Student: How does a binder grip a site made mostly of exposed strands, where aromatic rings lie among charged and polar groups? The target is a bacterial DUF6504 domain-containing protein, and the binder is a nanobody.

Target: MRREAIDEAVAVRADFHGGTVKPVAFRRRGREHRVVRVNAHWVDRSGRHPRFYFSVTAEDGDIYQLQLHAGDLVWWLDSVTLEG

Starting nanobody: QVQLVESGGGLVRPGGSLRLSCAASGSTFSDLLFGWYRQAPGKQRELVARIFDDYAWYYADSVKGRFTISRDNAKNAVYLQMNSLKPEDTAVYYCNAQDFEQPGRDYWGQGTQVTVSS

A model of the two together, with the target as the first chain:
Amino acid sequence: MRREAIDEAVAVRADFHGGTVKPVAFRRRGREHRVVRVNAHWVDRSGRHPRFYFSVTAEDGDIYQLQLHAGDLVWWLDSVTLEG
Amino acid sequence: QVQLVESGGGLVRPGGSLRLSCAASGSTFSDLLFGWYRQAPGKQRELVARIFDDYAWYYADSVKGRFTISRDNAKNAVYLQMNSLKPEDTAVYYCNAQDFEQPGRDYWGQGTQVTVSS
């Protein structure tokens, strides 16, 4: 496995239920990546506004790390992990 | 209820290494997401590293390439290997856990002091 940093703001479609956020798709460089599994989710509350982290597997089989910054509601794509 | 106990802190010269350990008890270890936070005097506590498995982990930019988080499910332990230590790494380091089934609920250890000084 190889993780490559991306560090880009991205558009994310997410479901919001009962105080829970679940990313279902994200768009990068003109391509939509459908989320097939949320591998892990955690919250960092140490700053002024929480940051929500998601490790997800997309339809292409690669693993993406996403963050939602609660302060401005911007999503970031941190990295991709390639199964090669 | 999860209990976390850190160890391995101490005084080290710049460029040195330390390995922090966190012993976890209470809940099923494999269901927890673990992390290390640090807090220097007068600063906000910050997330240093987090781990669930080989696919779900995180490092702060300030420690990438120098620190490695790992977990040993057989020993119910989490580790932070800290190499190439700098004076700015001086802080109290806290083990943290979040239960996968209760997101946003944190468990904290008492902390272990790391001091990097000439």
């Amino acid at each position: 496995m190889r993780r490559e940093a991306i560090d880009e703001a991205v558009a994310v479609r997410a479901d919001f239920h009962g105080g829970t956020v679940k990313p279902v798709a994200f768009r990068r460089r003109g391509r939509e990546h459908r989320v097939v599994r949320v591998n892990a989710h955690w919250v960092d509350r140490s700053g002024r506004h929480p940051r929500f982290y998601f490790s997800v597997t997309a339809e292409d089989g690669d693993i993406y790390q996403l963050q939602l910054h609660a302060g401005d509601l911007v999503w970031w794509l941190d990295s991709v992990t390639l199964e090669g | 209820q999860v209990q976390l106990v850190e160890s391995g802190g101490g005084l080290v010269r710049p460029g040195g290494s330390l390995r922090l350990s966190c012993a976890a008890s209470g809940s099923t270890f494999s269901d927890l997401l673990f992390g290390w936070y640090r807090q220097a005097p007068g600063k906000q506590r910050e997330l240093v590293a987090r781990i669930f498995d080989d696919y779900a982990w995180y490092y702060a930019d300030s420690v990438k390439g120098r620190f490695t988080i790992s977990r040993d499910n057989a020993k119910n332990a989490v580790y932070l290997q800290m190499n190439s230590l700098k004076p700015e790494d001086t802080a109290v380091y806290y083990c943290n856990a979040q239960d996968f089934e209760q997101p946003g609920r944190d468990y904290w250890g008492q902390g272990t002091q790391v001091t990097v000084s000439s």

Tutor: It has to cover greasy surface while giving buried polar groups partners to replace water. All structures and outcomes here are computed predictions, untested by experiment. Numbering runs sequentially along each chain, with no antibody scheme.

Student: What verdict would you give the binder swap F100->N, in CDR3?

Tutor: Unfavourable; predicted binding goes down. F100 rests against target A40, and the smaller, polar asparagine probably covers it less well. The mutant has no reliable pose, so its new contacts are unknown.

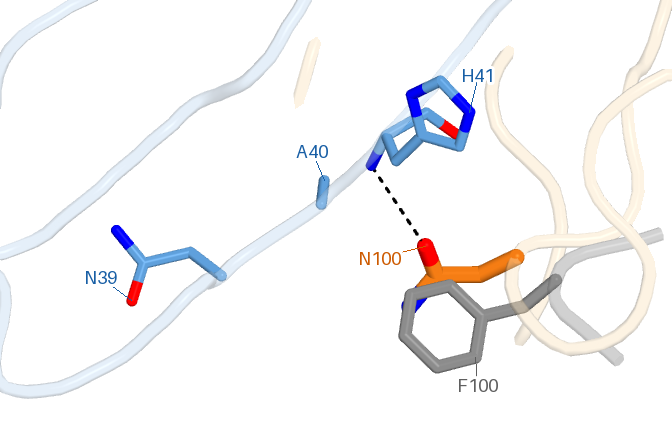
F100->N near target N39, A40 and H41, with the old side chain gray, the new one orange and target residues blue. Only one of the repeated predictions is pictured each time, with dashes for its possible hydrogen bonds; only those that persist from model to model count as bonds in the text.

Student: Is Y55->E, in CDR2, predicted to bind more tightly than the starting design?

Tutor: No, far more weakly. Binder Y55 lies against target M1 and I63, with backbone hydrogen bonds to target R3 and S55. No convincing pose emerges with glutamate, which presumably puts a charge where greasy neighbours suit a ring.

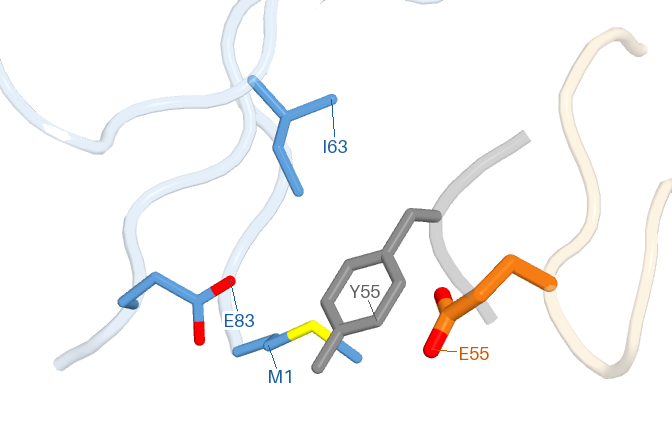
Y55->E laid onto the earlier pose, near target M1, I63 and E83.

Student: Does W57->T, also in CDR2, hurt binding?

Tutor: Yes, severely, in the prediction. W57 packs against target R3 and makes a backbone hydrogen bond to it. The mutant cannot be placed reliably. Threonine keeps the backbone groups, so the likelier loss is the flat ring beside the arginine.

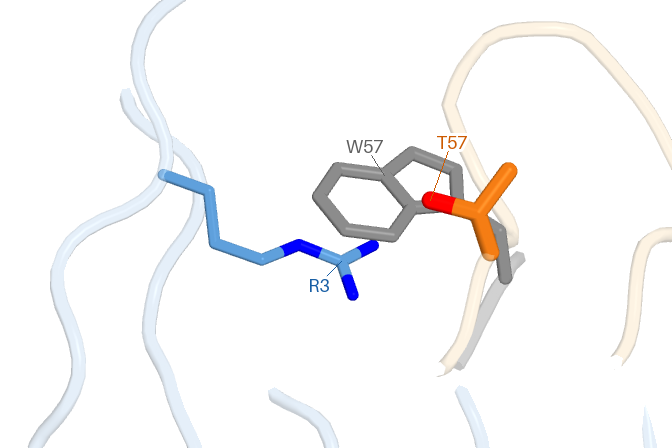
W57->T laid onto the earlier pose, near target R3.

Student: Is the mutant combining Y55->F, Y58->N and F100->N worse than the starting design?

Tutor: No, it is predicted to bind better, and it becomes the working design. The pose shifts. Binder F55 sits against target M1, R3 and T81, without tyrosine's I63 contact or backbone bonds. In CDR2, N58 keeps the old packing on target Y53 and adds hydrogen bonds to target W42 and D44. N100 still touches target A40 and now bonds to the backbone of target N39.

Elsewhere, binder A56 meets target W42, W57's backbone bonds to target Q65, and binder K64 comes near the like charge of target R51. Framework Y37 and R45 lose their hold on target D44 and S46. No one swap earns the credit, and since F100->N alone is unfavourable, its effect may depend on its companions.

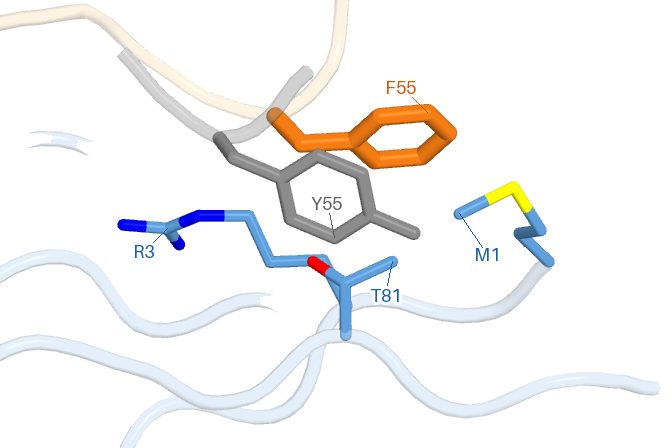
Y55->F near target M1, R3 and T81, with the old binder laid onto the new pose.

Student: In which direction does F55->W push binding?

Tutor: Sharply downward, the prediction says. F55 fits among target M1, R3 and T81, whereas tryptophan yields no dependable pose. With tyrosine and phenylalanine both accommodated, I infer that a double ring is too bulky.

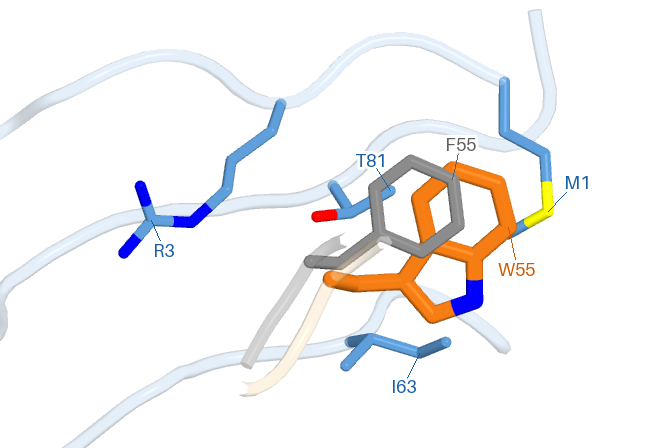
F55->W near target M1, R3, I63 and T81.

Student: Can you describe the predicted consequence of N100->K?

Tutor: Decline, and a steep one. N100 bonds to the backbone of target N39 and touches A40. The lysine mutant's placement is uncertain, but a long, charged chain may be unable to reproduce that close fit.

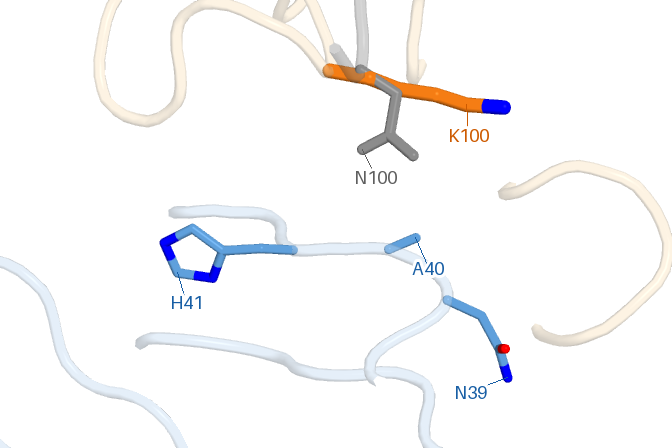
N100->K near target N39, A40 and H41.

Student: What is your verdict on D54->N, F55->R and N58->H together?

Tutor: Very unfavourable; predicted binding drops a long way, with no trustworthy pose. Binder D54, in CDR2, only grazes target R3. Arginine at 55 would replace a packed ring with a positive charge beside that same R3, and histidine might disrupt N58's bonds to target W42 and D44. The blame cannot be divided.

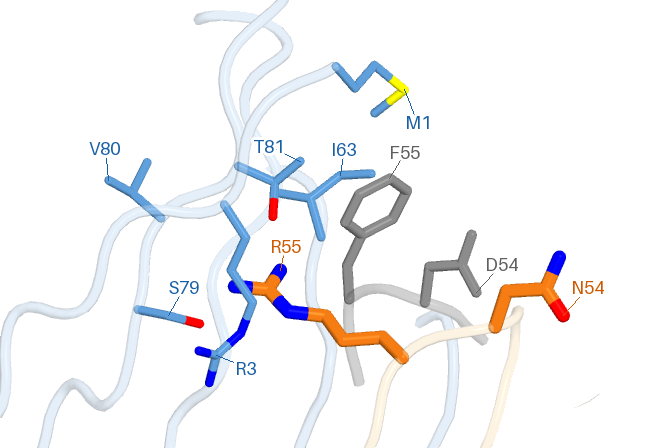
F55->R and D54->N laid onto the earlier pose, near target M1, R3, I63, S79, V80 and T81.

Student: Does the mutant with L33->I, F55->L and A56->P bind more tightly than the working design?

Tutor: No; predicted binding is weaker, and the pose is unresolved. Binder L33, in CDR1, and A56 both touch target W42, while F55 covers target M1 and T81. The replacements are all nonpolar, so shape may matter: isoleucine branches earlier, leucine lacks a flat face, and proline restricts the backbone.

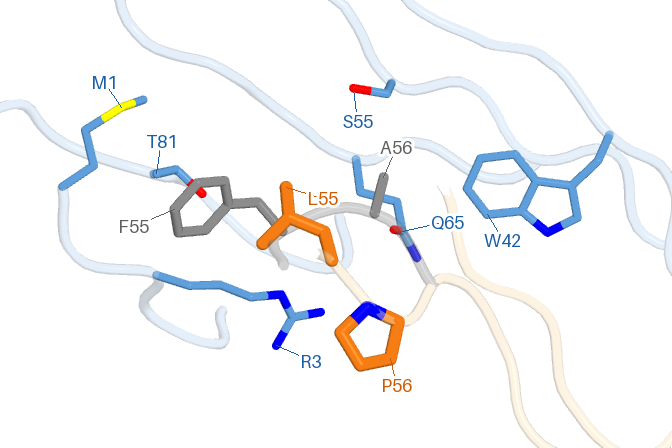
F55->L and A56->P laid onto the earlier pose, near target M1, R3, W42, S55, Q65 and T81.

Student: Does L33->Y hurt binding?

Tutor: Yes, it is predicted to hurt badly. Leucine packs against target W42, and tyrosine gives no credible pose. A second ring might seem a natural partner for tryptophan, but there may be too little room.

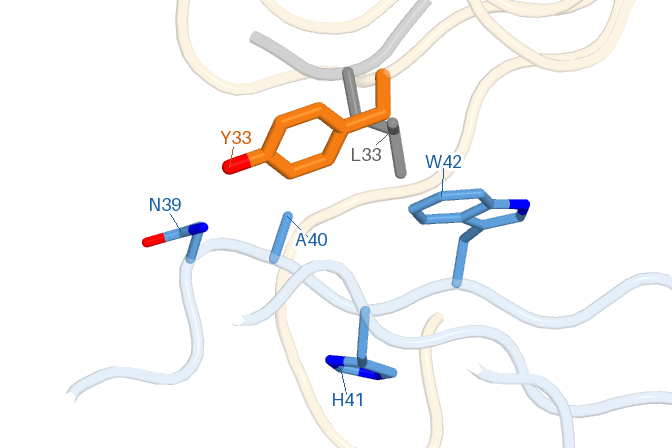
L33->Y near target N39, A40, H41 and W42.

Student: Is N58->L worse than the working design?

Tutor: Yes, far worse, as modelled, with no settled pose. Leucine is close to asparagine in size, but its side chain cannot hydrogen-bond to target W42 or D44. That suggests packing on target Y53 is not enough, and polarity matters here.

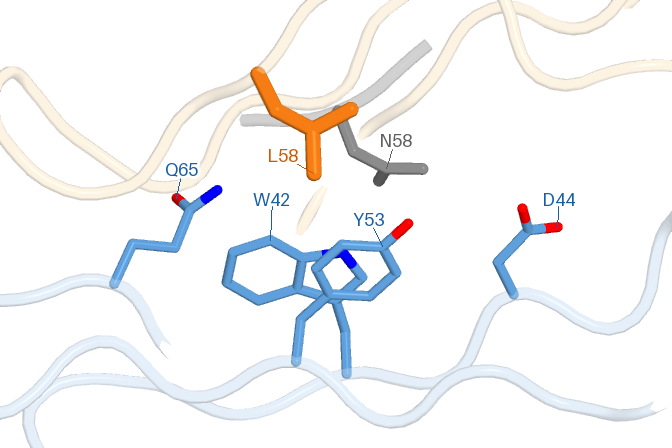
N58->L near target W42, D44, Y53 and Q65.

Student: Which way do L33->W, N58->W and Y59->D together push binding?

Tutor: Strongly downward in the prediction, and the binder has no clear placement. Two big rings replace residues that touch target W42, possibly crowding it. Binder Y59, in CDR2, only brushes target D44, but aspartate there could repel it. Any of these might contribute.

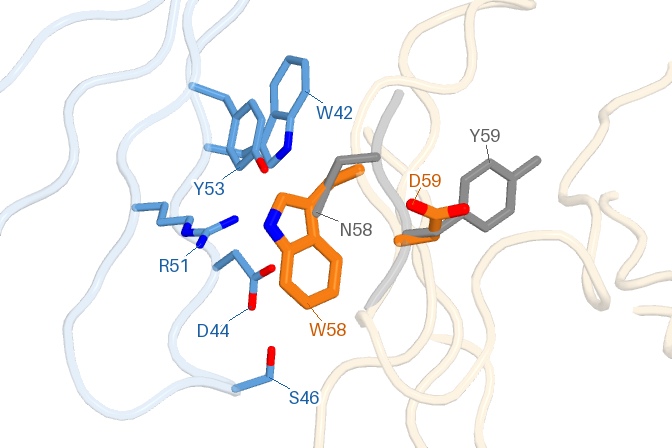
N58->W and Y59->D laid onto the earlier pose, near target W42, D44, S46, R51 and Y53.

Student: What is expected of F52->L, in CDR2?

Tutor: Decline, a large one. F52 lies against target N39 and A40. Leucine stays greasy yet gives no reliable pose, so the ring's breadth and flatness probably matter on this stretch of strand.

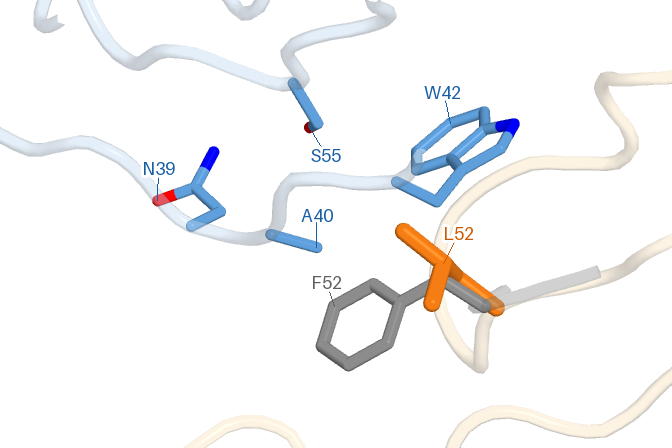
F52->L laid onto the earlier pose, near target N39, A40, W42 and S55.

Student: What verdict would you give W57->F?

Tutor: Favourable; predicted binding goes up, and F57 joins the working design. Both residues pack against target R3 and make a backbone hydrogen bond to target Q65, so the contacts do not explain the gain. Taken with the threonine result, it suggests that a ring is useful and one is enough.

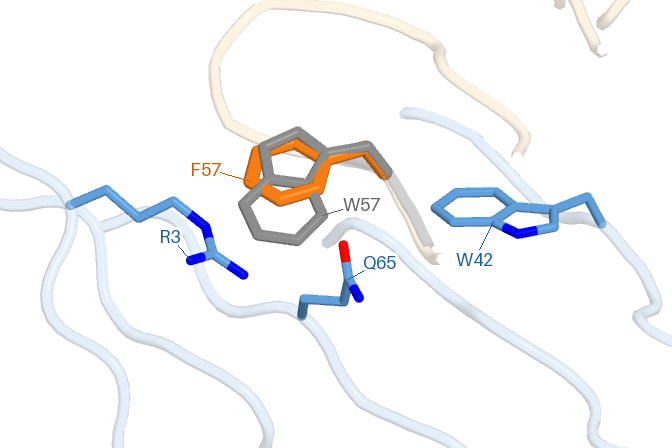
W57->F near target R3, W42 and Q65.

Student: Do F52->L, D54->I and F55->N together give tighter binding than the working design?

Tutor: No; modelled binding is much weaker, without a dependable pose. F52's ring is removed from target N39 and A40, and D54's faint contact with target R3 is put at risk. Gone too is F55, which packs on target M1 and T81 and now has a backbone bond to R3. F52->L is already damaging alone, so this says little about the other swaps.

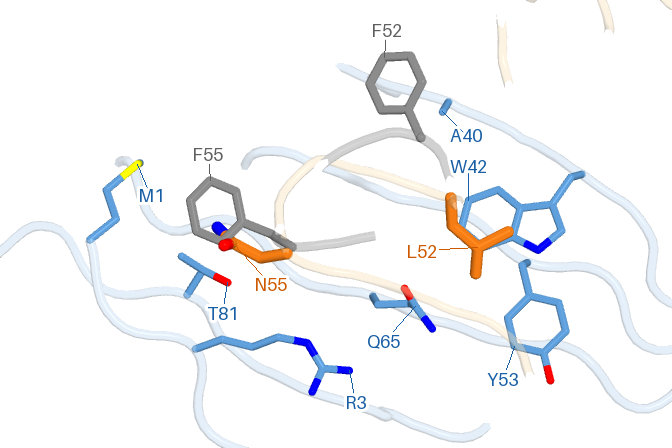
F55->N and F52->L laid onto the earlier pose, near target M1, R3, A40, W42, Y53, Q65 and T81.

Student: Does combining F55->G, A56->S and N58->Y hurt binding?

Tutor: Yes, the predicted loss is large, and no firm pose is found. Glycine leaves nothing to cover target M1 and T81, serine adds polarity against target W42, and tyrosine may forfeit N58's hydrogen bonds. The starting design accommodates Y58 in a different pose, so I cannot single it out.

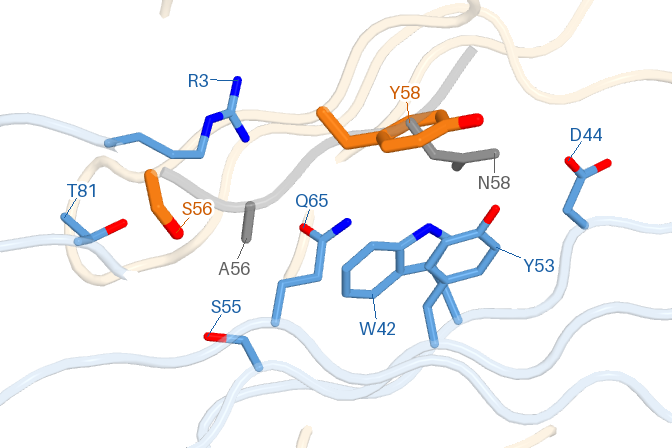
N58->Y and A56->S laid onto the earlier pose, near target R3, W42, D44, Y53, S55, Q65 and T81.

Student: Is N58->S worse than the working design?

Tutor: No, it is predicted to be far better, and it is carried forward. Serine gives up the hydrogen bond to target D44, keeps the one to target W42, and packs against both W42 and Y53. A shorter polar side chain perhaps lets the surfaces settle closer. Alongside the leucine result, this points to the W42 bond as the more useful one.

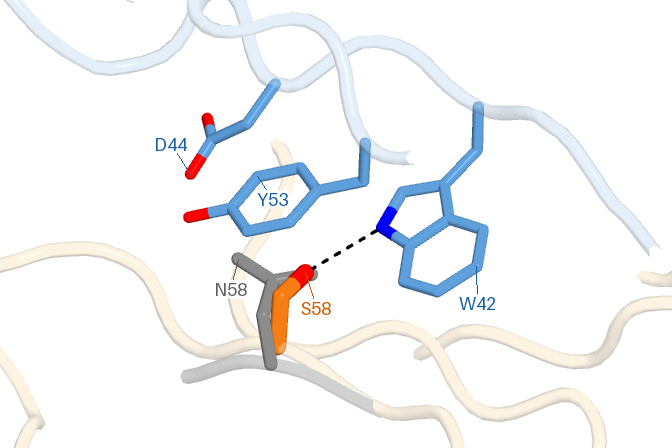
N58->S near target W42, D44 and Y53.

Student: Which design is best overall?

Tutor: That last mutant, carrying Y55->F, W57->F, Y58->S and F100->N relative to the start. It is predicted to bind far better than the starting nanobody, with a confidently modelled interface.

Final nanobody: QVQLVESGGGLVRPGGSLRLSCAASGSTFSDLLFGWYRQAPGKQRELVARIFDDFAFSYADSVKGRFTISRDNAKNAVYLQMNSLKPEDTAVYYCNAQDNEQPGRDYWGQGTQVTVSS

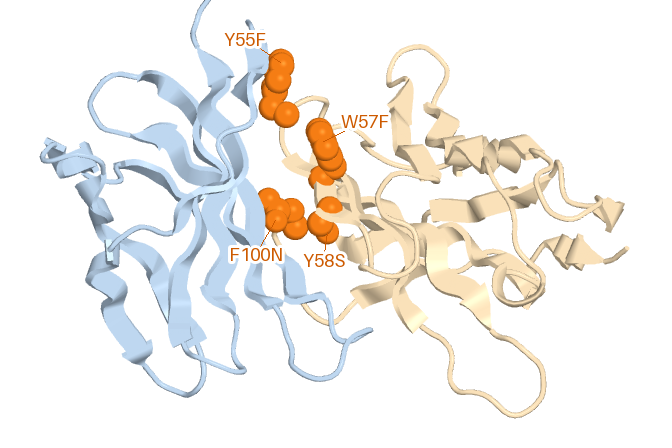
The whole final complex, with the target pale blue, the binder pale orange and side chains that differ from the start as orange spheres.

Student: So what does this target want from a binder?

Tutor: The predictions favor an interface carried mainly by CDR2, with single aromatic rings at three binder positions: F52 against target N39 and A40, F55 against target M1 and T81, and F57 against target R3. Backbone hydrogen bonds from 55 and 57 reach target R3 and Q65.

Around target W42, they favor a small polar residue at binder 58, serine best among those tried, with L33, R50 and A56 packing alongside. In this pose, N100 supplies a bond to the backbone of target N39. The framework adds L47 against target D44 and a salt bridge from D61 to target R51, though neither is tested by a swap.

The single swaps argue against glutamate or tryptophan at binder 55, losing the ring at 52 or 57, tyrosine at 33, leucine at 58 and lysine at 100. Overall, the predictions favor modest rings on the target's exposed patches and compact hydrogen-bonding side chains beside them, without added bulk.